Mutarotase from Halanaerobiaceae: what a minibinder needs at a mixed helical site

The site on this target is awkward because it is neither greasy nor polar throughout. Leucines, a proline and the flat faces of histidines and a tyrosine invite hydrophobic and aromatic side chains, but a lysine, an aspartate and serines sit among them and penalize a binder that ignores charge and hydrogen bonding. The target is mutarotase from Halanaerobiaceae, possibly one domain of it, and the binder is a 78-residue minibinder.

Target sequence: MNNIQMIYNSLWKKSSTNFRNNIVELDNNLNRKSKDKRRGISLIGRLDSEIIRKIIDFLGHCQLLEPDQYYYQAEDIHLTILSIISCYEGFTLNNFPREAYGKIIAKSIDEQAEQGPIKISFQGITASPSCIMVQGFPQSNRLKLLRECLRDNFKSSSLENSIDQRYKLETAHSTVIRFKKPLASNKPFLDHLKSYREYDFGDCQLKKLDLVYNDWYMSSAKLSQIKTFQLE

Starting binder sequence: MREIGKGVYISPSPPNKYVAFLFIFTKDKKLLKKLEKALKEYSSDIYLALKPKRAYLVAQMEAEKLEEAEKVVEKIAS

Folding the sequences together gives this model.
Amino acid sequence: MNNIQMIYNSLWKKSSTNFRNNIVELDNNLNRKSKDKRRGISLIGRLDSEIIRKIIDFLGHCQLLEPDQYYYQAEDIHLTILSIISCYEGFTLNNFPREAYGKIIAKSIDEQAEQGPIKISFQGITASPSCIMVQGFPQSNRLKLLRECLRDNFKSSSLENSIDQRYKLETAHSTVIRFKKPLASNKPFLDHLKSYREYDFGDCQLKKLDLVYNDWYMSSAKLSQIKTFQLE
Amino acid sequence: MREIGKGVYISPSPPNKYVAFLFIFTKDKKLLKKLEKALKEYSSDIYLALKPKRAYLVAQMEAEKLEEAEKVVEKIAS
Repeated sequence: MNNIQMIYNSLWKKSSTNFRNNIVELDNNLNRKSKDKRRGISLIGRLDSEIIRKIIDFLGHCQLLEPDQYYYQAEDIHLTILSIISCYEGFTLNNFPREAYGKIIAKSIDEQAEQGPIKISFQGITASPSCIMVQGFPQSNRLKLLRECLRDNFKSSSLENSIDQRYKLETAHSTVIRFKKPLASNKPFLDHLKSYREYDFGDCQLKKLDLVYNDWYMSSAKLSQIKTFQLE
Repeated sequence: MREIGKGVYISPSPPNKYVAFLFIFTKDKKLLKKLEKALKEYSSDIYLALKPKRAYLVAQMEAEKLEEAEKVVEKIAS
């Protein structure tokens, strides 16, 4: 069992116990999402359309049982490569040095021994106390090494970043549900989630990465693209 | 989530190779009780909700039984 699978299993064990006892961590900001002014900078990848369709079908079944929770829209579903500036109120793109950030990201990509698309297998779902996630499994060390290089290059720069200050991202997950209310149908919801623990959503090739100015939920309506990096 | 009778909606979930779920939504609470009875022999578990705003049946079963269970529901509901 690899390190990423152990992380996903640990999250699931804790969260499934909570769900069985009808305990979830609520995201109160979702009740006033239009007033959420937190903004940050992230490097992200988008999943292939076939994988997105399978995720949306899974979410549709979840929504039938739990209609009052928050379900990510197809266009909002993403994989975070690195959160460079964690979202906070007051951050804006005024005088944001786009070229400097772009140079560091391009350099970090170019320094990698492995080139081409980042390959990730999406198999199953897991949960934290606050969300439901699709489990990504990188097919090589390419993502891990890219993240290490990005961390080193940003931390040695003079550029604003808050990399790893909240936590160190080691997984390749995609968040798909957040909780707005206690579970209305916890037992069938949990049993249905259990049946997806090993469901094959498919293999993804990230052919590009996007540097974005984003809200907490990566909402497409609030997202501004800064620069795209092709992975040949 | 296809309609199989007036106001009756069915959705099979894609299972792992061992377990499947069949979701049924309708305002017809008498139909849900009839379906619960008919699905009992196919199911390891059944969840029935007859709430004023929300009525549904969710049947958990061995994956191999899903196709026959769907046919039984379609016969009864159509």

The target's helices supply His61, Leu64, Leu65, Lys187, Pro188, Asp191, His192, Ser195 and Tyr196, and its loops supply Ala184, Ser185 and Tyr199. The binder meets them mainly with its strands and one loop. Every structure and every effect on binding described here is calculated; none has been measured. Each mutant is compared with the running best, which at first is the starting design.

The first mutant carries arginine 54 to glutamate, in a binder loop. The arginine side chain hydrogen-bonds to the backbone of target Leu64 and Leu65 and lies against Leu64 and Pro67. The edit is predicted to weaken binding, and the running best stays. The model gives no reliable placement for the mutant, so there are no new contacts to read; the reversal of charge is a likely cause.

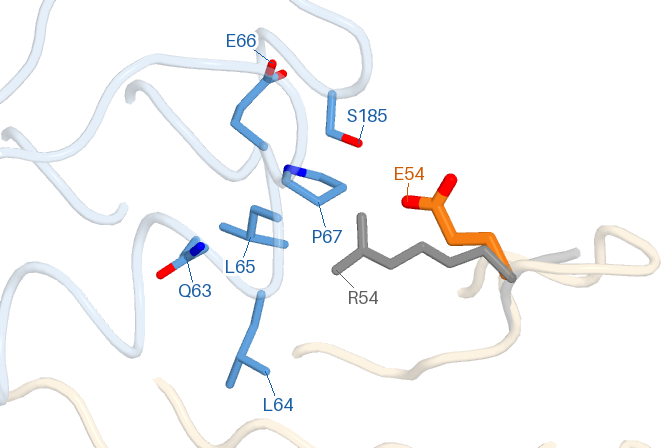
Binder arginine 54 to glutamate, laid onto the earlier design's pose, with target Leu64, Leu65, Pro67 and Ser185 among the residues drawn; the old side chain is gray, the new one orange and the target blue. Dashes in these pictures mark polar contacts in a single prediction; the text counts only contacts that most of the models share.

Next comes lysine 51 to arginine, in the same loop, where the lysine only grazes target Ala184. The edit is computed to be neutral, and it is not carried forward. Arginine 51 grazes Ala184 and Ser185. Elsewhere, binder Ser13 gains a hydrogen bond to His192 while Arg54 loses one to the backbone of Leu65. Keeping the positive charge at a lightly used position probably explains the small effect.

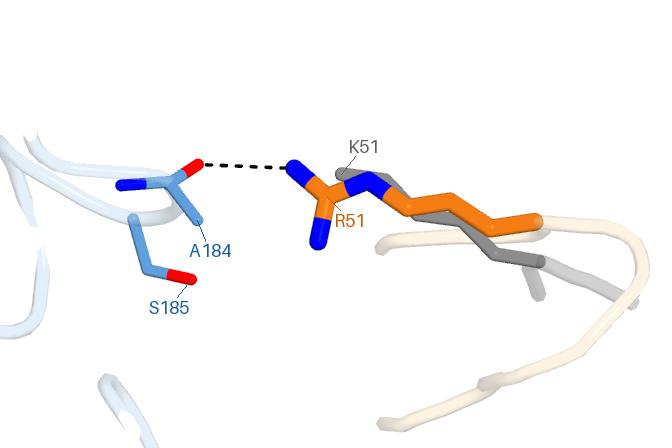
Binder lysine 51 to arginine, with target Ala184 and Ser185.

In the next mutant the edit is proline 14 to serine, in the loop after strand 2. The proline makes light contact with target His61, Tyr196 and Tyr199. Binding is predicted to weaken, so the running best is unchanged. The mutant's pose is too uncertain to interpret. Serine is smaller and more polar, which may matter beside the tyrosines, though contacts this light explain little.

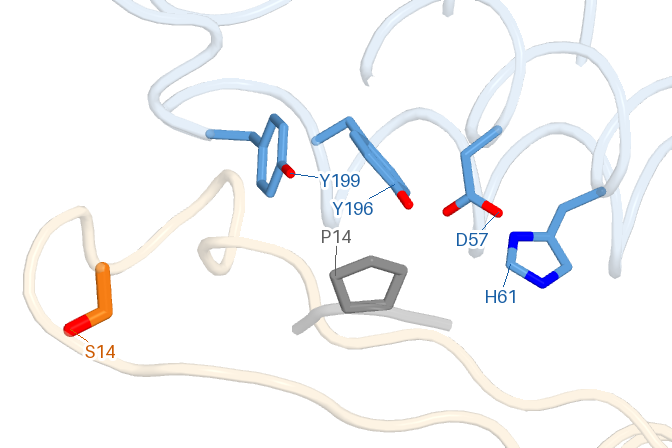
Binder proline 14 to serine, laid onto the earlier design's pose, with target His61, Tyr196 and Tyr199 among the residues drawn.

Two edits then arrive together: phenylalanine 23 to glutamine, on strand 3, and lysine 51 to glutamate. Phe23 lies against target His61, Leu65 and His192; Lys51 just reaches Ala184. The pair is computed to be unfavorable and is dropped. No trustworthy interface is modelled. Putting a polar side chain where an aromatic ring met leucine and histidine is a plausible cause, but the charge reversal at 51 came with it, and the two cannot be separated here.

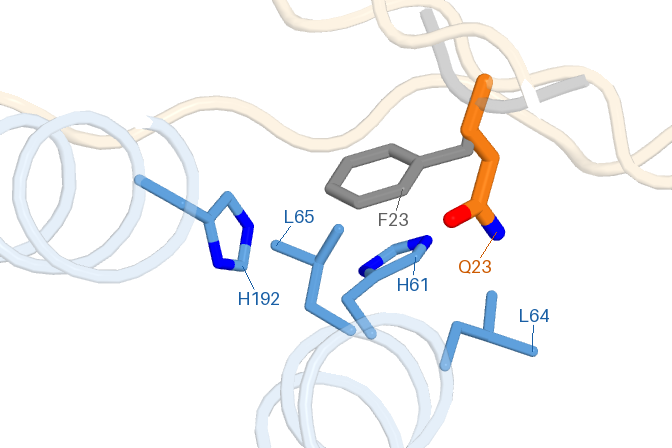
Binder phenylalanine 23 to glutamine, laid onto the earlier design's pose, with target His61, Leu64, Leu65 and His192.

On strand 2, the edit is proline 12 to alanine. The proline's contact is a hydrogen bond from its backbone to target His61. This mutant is predicted to bind better and becomes the running best. Ala12 keeps the backbone bond, and neighboring Ser13 gains a hydrogen bond to His192. That gain also appeared with arginine 51, without any benefit, so the contacts do not fully explain the improvement.

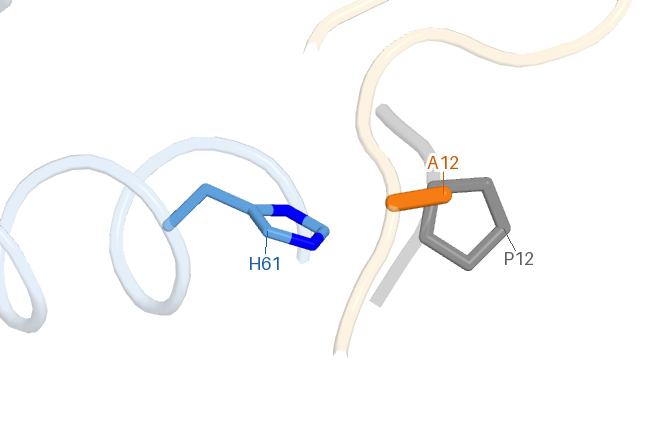
Binder proline 12 to alanine, with target His61.

Phenylalanine 21 to lysine follows, on strand 3, where the ring covers target Asp191 and His192. The edit is computed to be unfavorable, and alanine 12 alone remains in the running best. Lys21 hydrogen-bonds to the backbone of Asp191 and to Ser195 and still lies on His192, but Ser13 loses its bond to His192, Phe23 its contact with Leu64, and Tyr47 its contact with Lys187. The new polar contacts probably do not repay the lost aromatic surface.

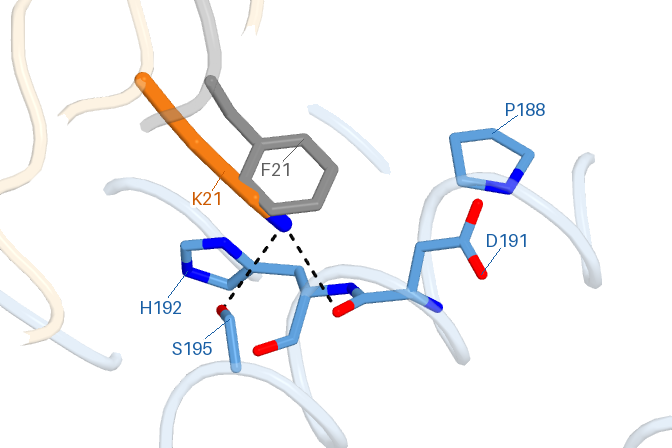
Binder phenylalanine 21 to lysine, with target Pro188, Asp191, His192 and Ser195.

The same phenylalanine 21, with the same contacts, is next changed to glutamine. Again binding is predicted to weaken, and the running best stands. Gln21 hydrogen-bonds to His192 and Ser195 and rests on His192, while binder Asp45 forms a salt bridge with Lys187. Against that, Ser13 loses its bond to His192, Phe23 its contact with Leu64, and Tyr47 its bond to Asp191. Here too, loss of the aromatic ring is the likely cost.

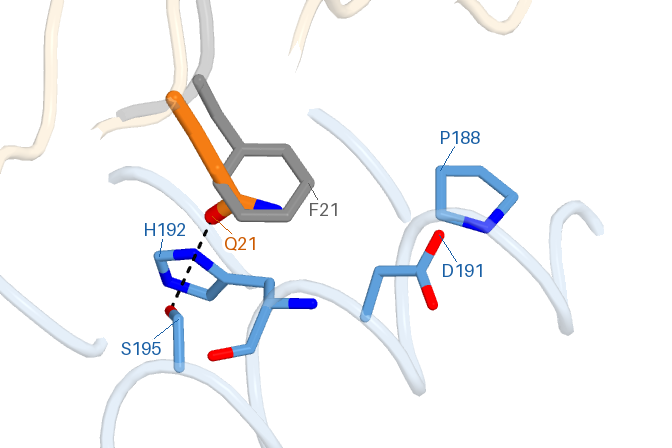
Binder phenylalanine 21 to glutamine, with target Pro188, Asp191, His192 and Ser195.

Tyrosine 47 to lysine is an edit on strand 4. The tyrosine covers target Lys187 and Pro188 and hydrogen-bonds to Asp191. The predicted loss of binding is large, and the edit is rejected. The modelled interface is not dependable enough to list contacts. Lysine lacks the ring and brings a positive charge near the target's own Lys187, a likely mismatch.

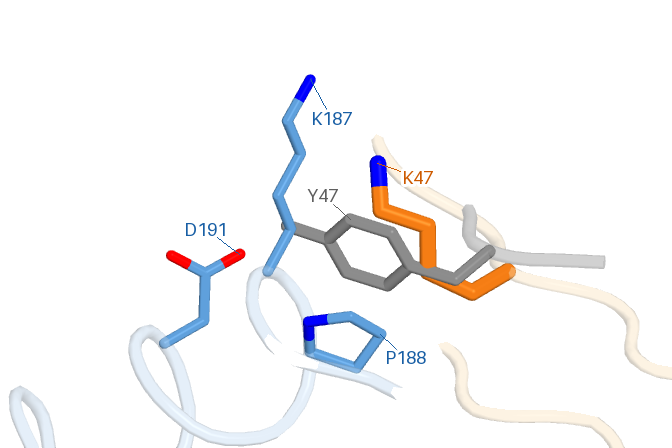
Binder tyrosine 47 to lysine, with target Lys187, Pro188 and Asp191.

Another mutant changes phenylalanine 21, still set against target Asp191 and His192, to tryptophan. The edit is computed to be favorable and joins the running best. Trp21 keeps both contacts and adds a hydrogen bond to Ser195; Tyr47 now also lies on Asp191, and binder Asp45 no longer sits close to that like-charged residue. Since lysine and glutamine also bonded to Ser195 and did worse, the larger aromatic surface is the better explanation.

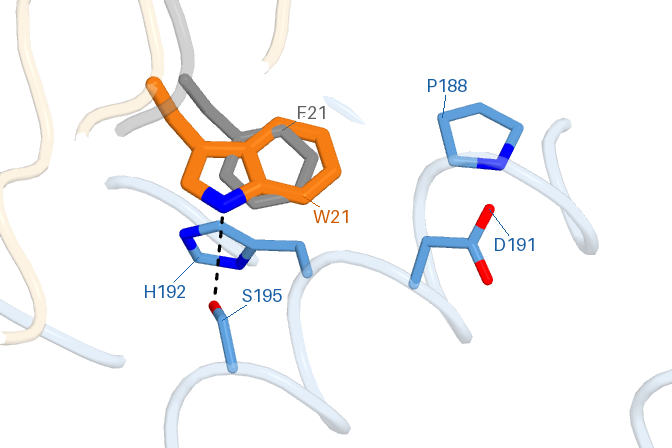
Binder phenylalanine 21 to tryptophan, with target Pro188, Asp191, His192 and Ser195.

Phenylalanine 23 to leucine tests the neighboring position on strand 3, where the ring touches target His61, Leu64, Leu65 and His192. Binding is predicted to weaken greatly, and the running best keeps its phenylalanine. No settled pose emerges for the mutant. Leucine is hydrophobic too, so the missing piece is probably the aromatic ring and its size.

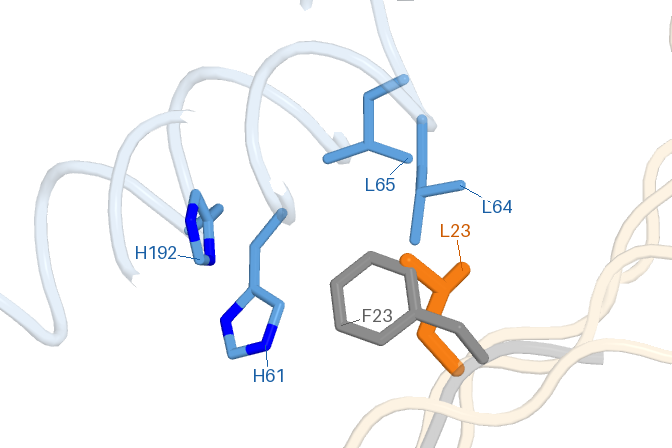
Binder phenylalanine 23 to leucine, with target His61, Leu64, Leu65 and His192.

The next mutant combines tryptophan 21 to asparagine with valine 58 to tryptophan, on strand 5. Trp21 covers target Asp191 and His192 and bonds to Ser195; Val58 only brushes Leu65. Together the edits are computed to be strongly unfavorable, and neither is kept. Asn21 retains His192 and the Ser195 bond, and Trp58 covers Pro188 and Asp191. Binder Gln60 bonds to the backbone of Asp191, and Asp45 pairs with Lys187 but again sits near Asp191. Ser13 loses its bond to His192, and Tyr47 loses both its contact with Lys187 and its bond to Asp191. An aromatic at 58 apparently does not make up for these losses, though the edits' shares are unknown.

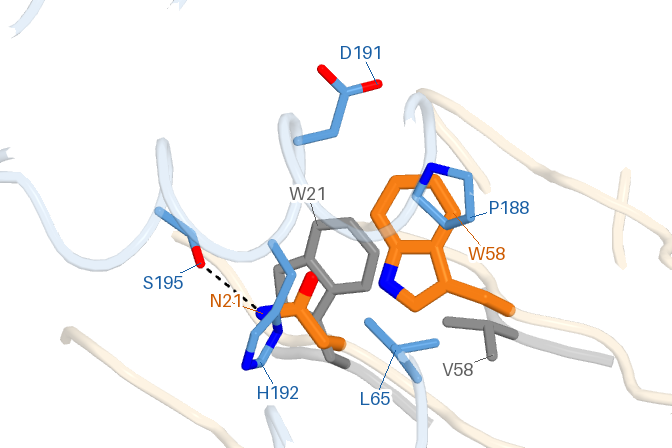
Binder tryptophan 21 to asparagine and valine 58 to tryptophan, with target Leu65, Pro188, Asp191, His192 and Ser195.

Valine 19 to leucine is an edit on strand 3 at a residue with no steady contact with the target. It is predicted to strengthen binding and is carried forward. Leu19 just reaches Ser195, as its greater length might allow, but so slight a contact hardly accounts for the gain.

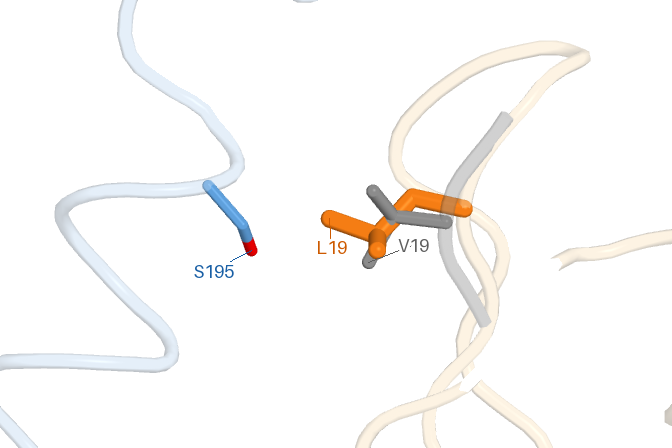
Binder valine 19 to leucine, with target Ser195.

Arginine 54 to glutamate is now tried again in the improved background. The arginine bonds to the backbone of target Leu65, lies on that leucine and bonds to Ser185. This time the predicted weakening is large, and the arginine stays. The mutant again lacks a convincing pose. Exchanging a long positive side chain for a shorter negative one remains the simplest explanation.

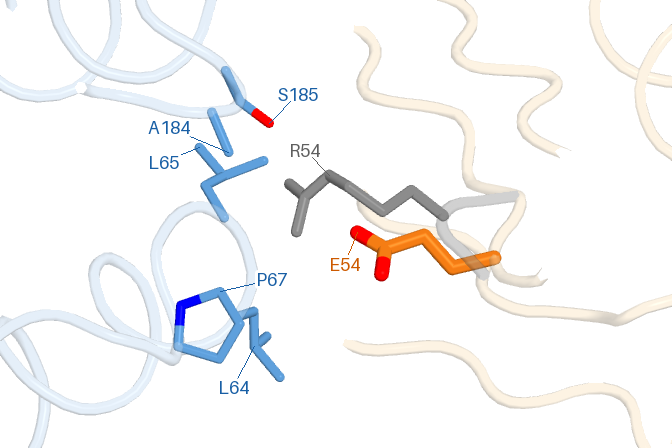
Binder arginine 54 to glutamate, laid onto the earlier design's pose, with target Leu64, Leu65, Pro67, Ala184 and Ser185.

Serine 11 to threonine is an edit on strand 2, where the serine hydrogen-bonds to target His61. The computed effect is negligible, and serine is retained. Thr11 makes the same bond, and Ser13 adds contact with His192. The two residues share a hydroxyl group, which fits the similar result.

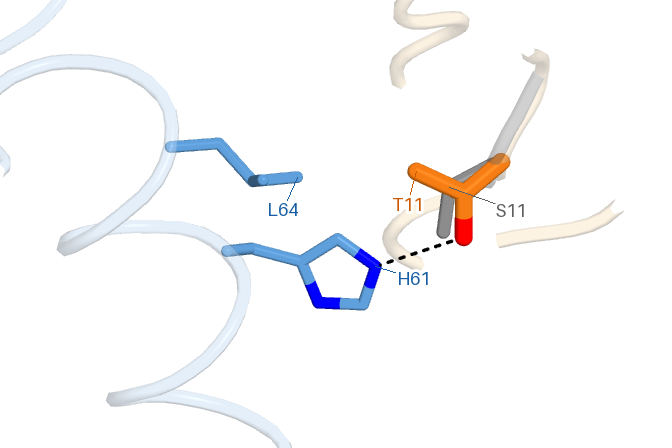
Binder serine 11 to threonine, with target His61 and Leu64.

The following mutant pairs serine 13 to glutamate, on strand 2, with tyrosine 56 to asparagine, on strand 5. Ser13 lies on target His61 and bonds to His192 and Tyr196; Tyr56 lies on Leu65 and bonds to Ser185. The pair is predicted to weaken binding and goes no further. Glu13 bonds to and lies on His61, His192 and Tyr196, while Asn56 has no steady contact. Arg54 gains Leu64 and Val58 gains Leu65, but Ala12 loses its backbone bond to His61, Trp21 its contact with Ser195, and Phe23 its contact with His192. The smaller, non-aromatic asparagine may be part of the cost; the pairing leaves that open.

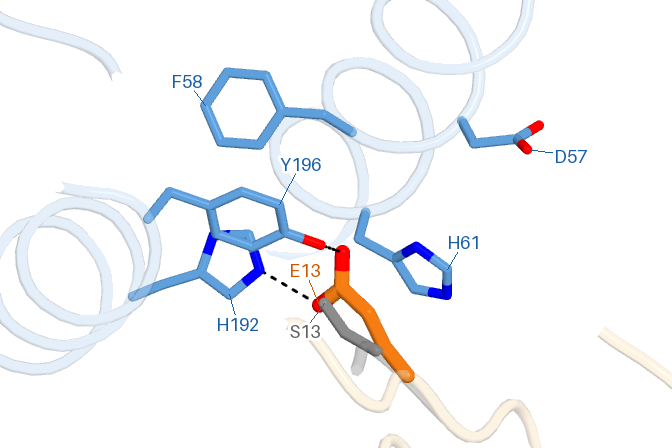
Binder serine 13 to glutamate, from the double mutant, with target His61, His192 and Tyr196 among the residues drawn.

Tryptophan 21 to histidine returns to strand 3. The tryptophan covers target Asp191, His192 and Ser195 and bonds to Ser195. The edit is computed to be highly unfavorable, and tryptophan remains. His21 merely brushes Asp191 and Ser195. Asp45 moves back near Asp191, Ser13 loses its bond to His192, Tyr47 its contact with Asp191, and Arg54 its bond to the Leu65 backbone. Histidine is aromatic but smaller and more polar, and probably covers too little.

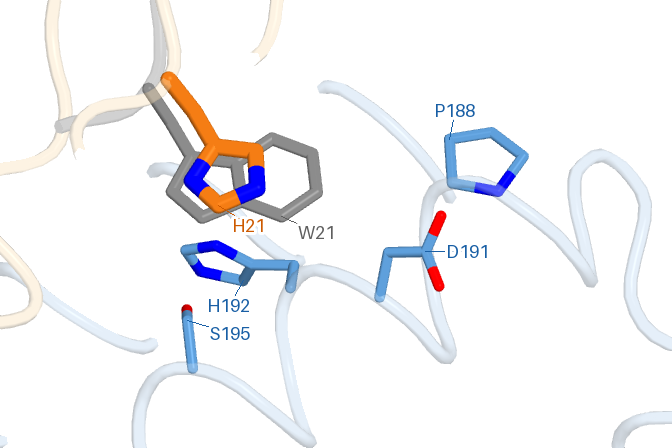
Binder tryptophan 21 to histidine, with target Pro188, Asp191, His192 and Ser195.

Two edits come together in the next mutant: proline 14 to phenylalanine, in the loop, and phenylalanine 25 to isoleucine, on strand 3. Pro14 lightly touches target Tyr196 and Tyr199; Phe25 lies on Leu64. The pair is predicted to strengthen binding by a large margin, and both edits enter the running best. Yet Phe14 touches the two tyrosines as lightly as before, Ile25 only skims Leu64, and hydrogen bonds from Ser13 to Tyr196 and from Arg54 to the Leu65 backbone disappear. The contacts do not explain the gain, nor show which edit is responsible.

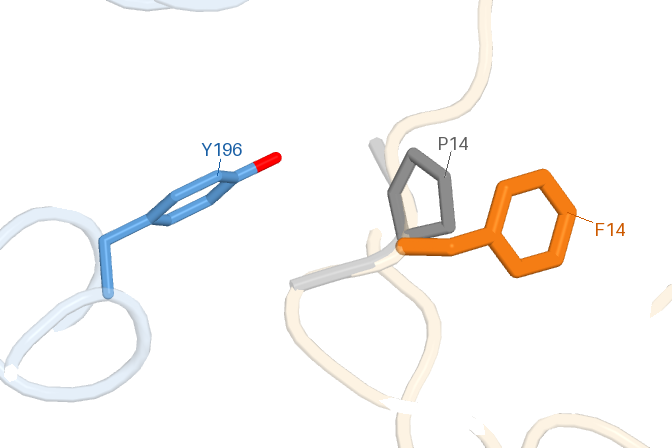
Binder proline 14 to phenylalanine, with target Tyr196.

Arginine 54 to lysine alters the loop residue once more; in this background the arginine lies against target Ala184. Predicted binding is essentially unchanged, and arginine is kept. Lys54 hydrogen-bonds to the backbone of Ala184. Both side chains are long and positively charged, which probably makes them interchangeable here.

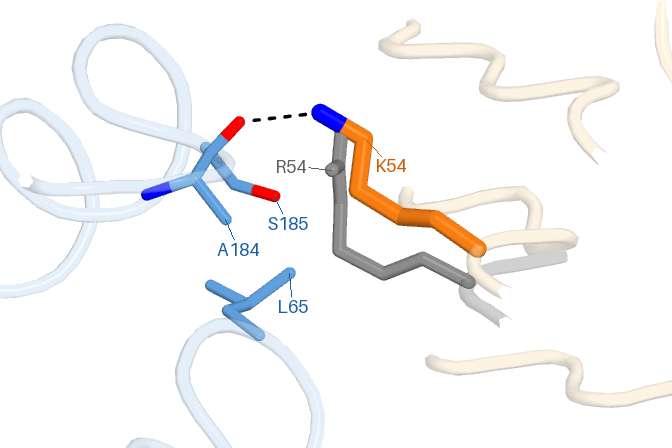
Binder arginine 54 to lysine, with target Leu65, Ala184 and Ser185.

The overall best design therefore differs from the start by alanine 12, phenylalanine 14, leucine 19, tryptophan 21 and isoleucine 25. It is predicted to bind far better than the start, with a confidently modelled interface.

Final binder sequence: MREIGKGVYISASFPNKYLAWLFIITKDKKLLKKLEKALKEYSSDIYLALKPKRAYLVAQMEAEKLEEAEKVVEKIAS

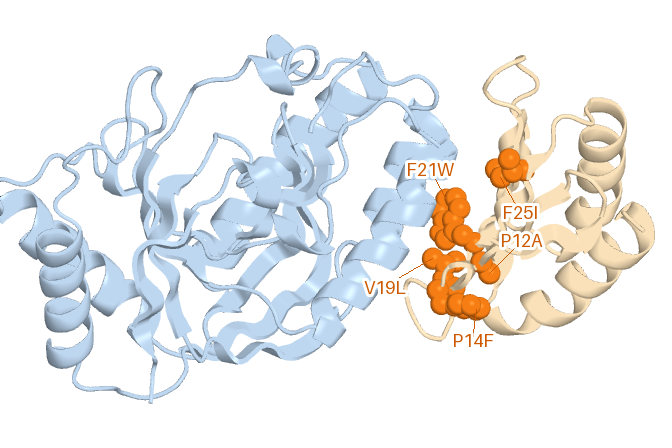
The whole final complex, with the target pale blue, the binder pale orange and the side chains that differ from the start shown as orange spheres.

What this target wants, so far as the predictions go, is an aromatic core framed by polar contacts. Position 21 favors a large aromatic facing Asp191, His192 and Ser195: tryptophan ranks above phenylalanine, while lysine, glutamine and histidine all fall short despite some polar contacts. Position 23 favors phenylalanine against His61, Leu64, Leu65 and His192; leucine alone is a poor substitute, and glutamine fared badly in a pair. Position 47 favors tyrosine, which covers Lys187 and Pro188 and bonds to Asp191, over lysine. Position 54 favors a long positive side chain, arginine or lysine, and glutamate there is best avoided.

Around that core, position 11 accepts serine or threonine for the bond to His61, and position 12 favors alanine over proline. Position 51 tolerates lysine or arginine. Leucine is favored over valine at 19, for reasons the contacts barely show. At 14, serine is disfavored against proline; phenylalanine there is promising, but only as tested with isoleucine 25. Serine 13 and tyrosine 56 look worth keeping, though their replacements were tried only together. The broader lesson is that an added hydrogen bond or salt bridge does not, in these predictions, make up for lost aromatic cover.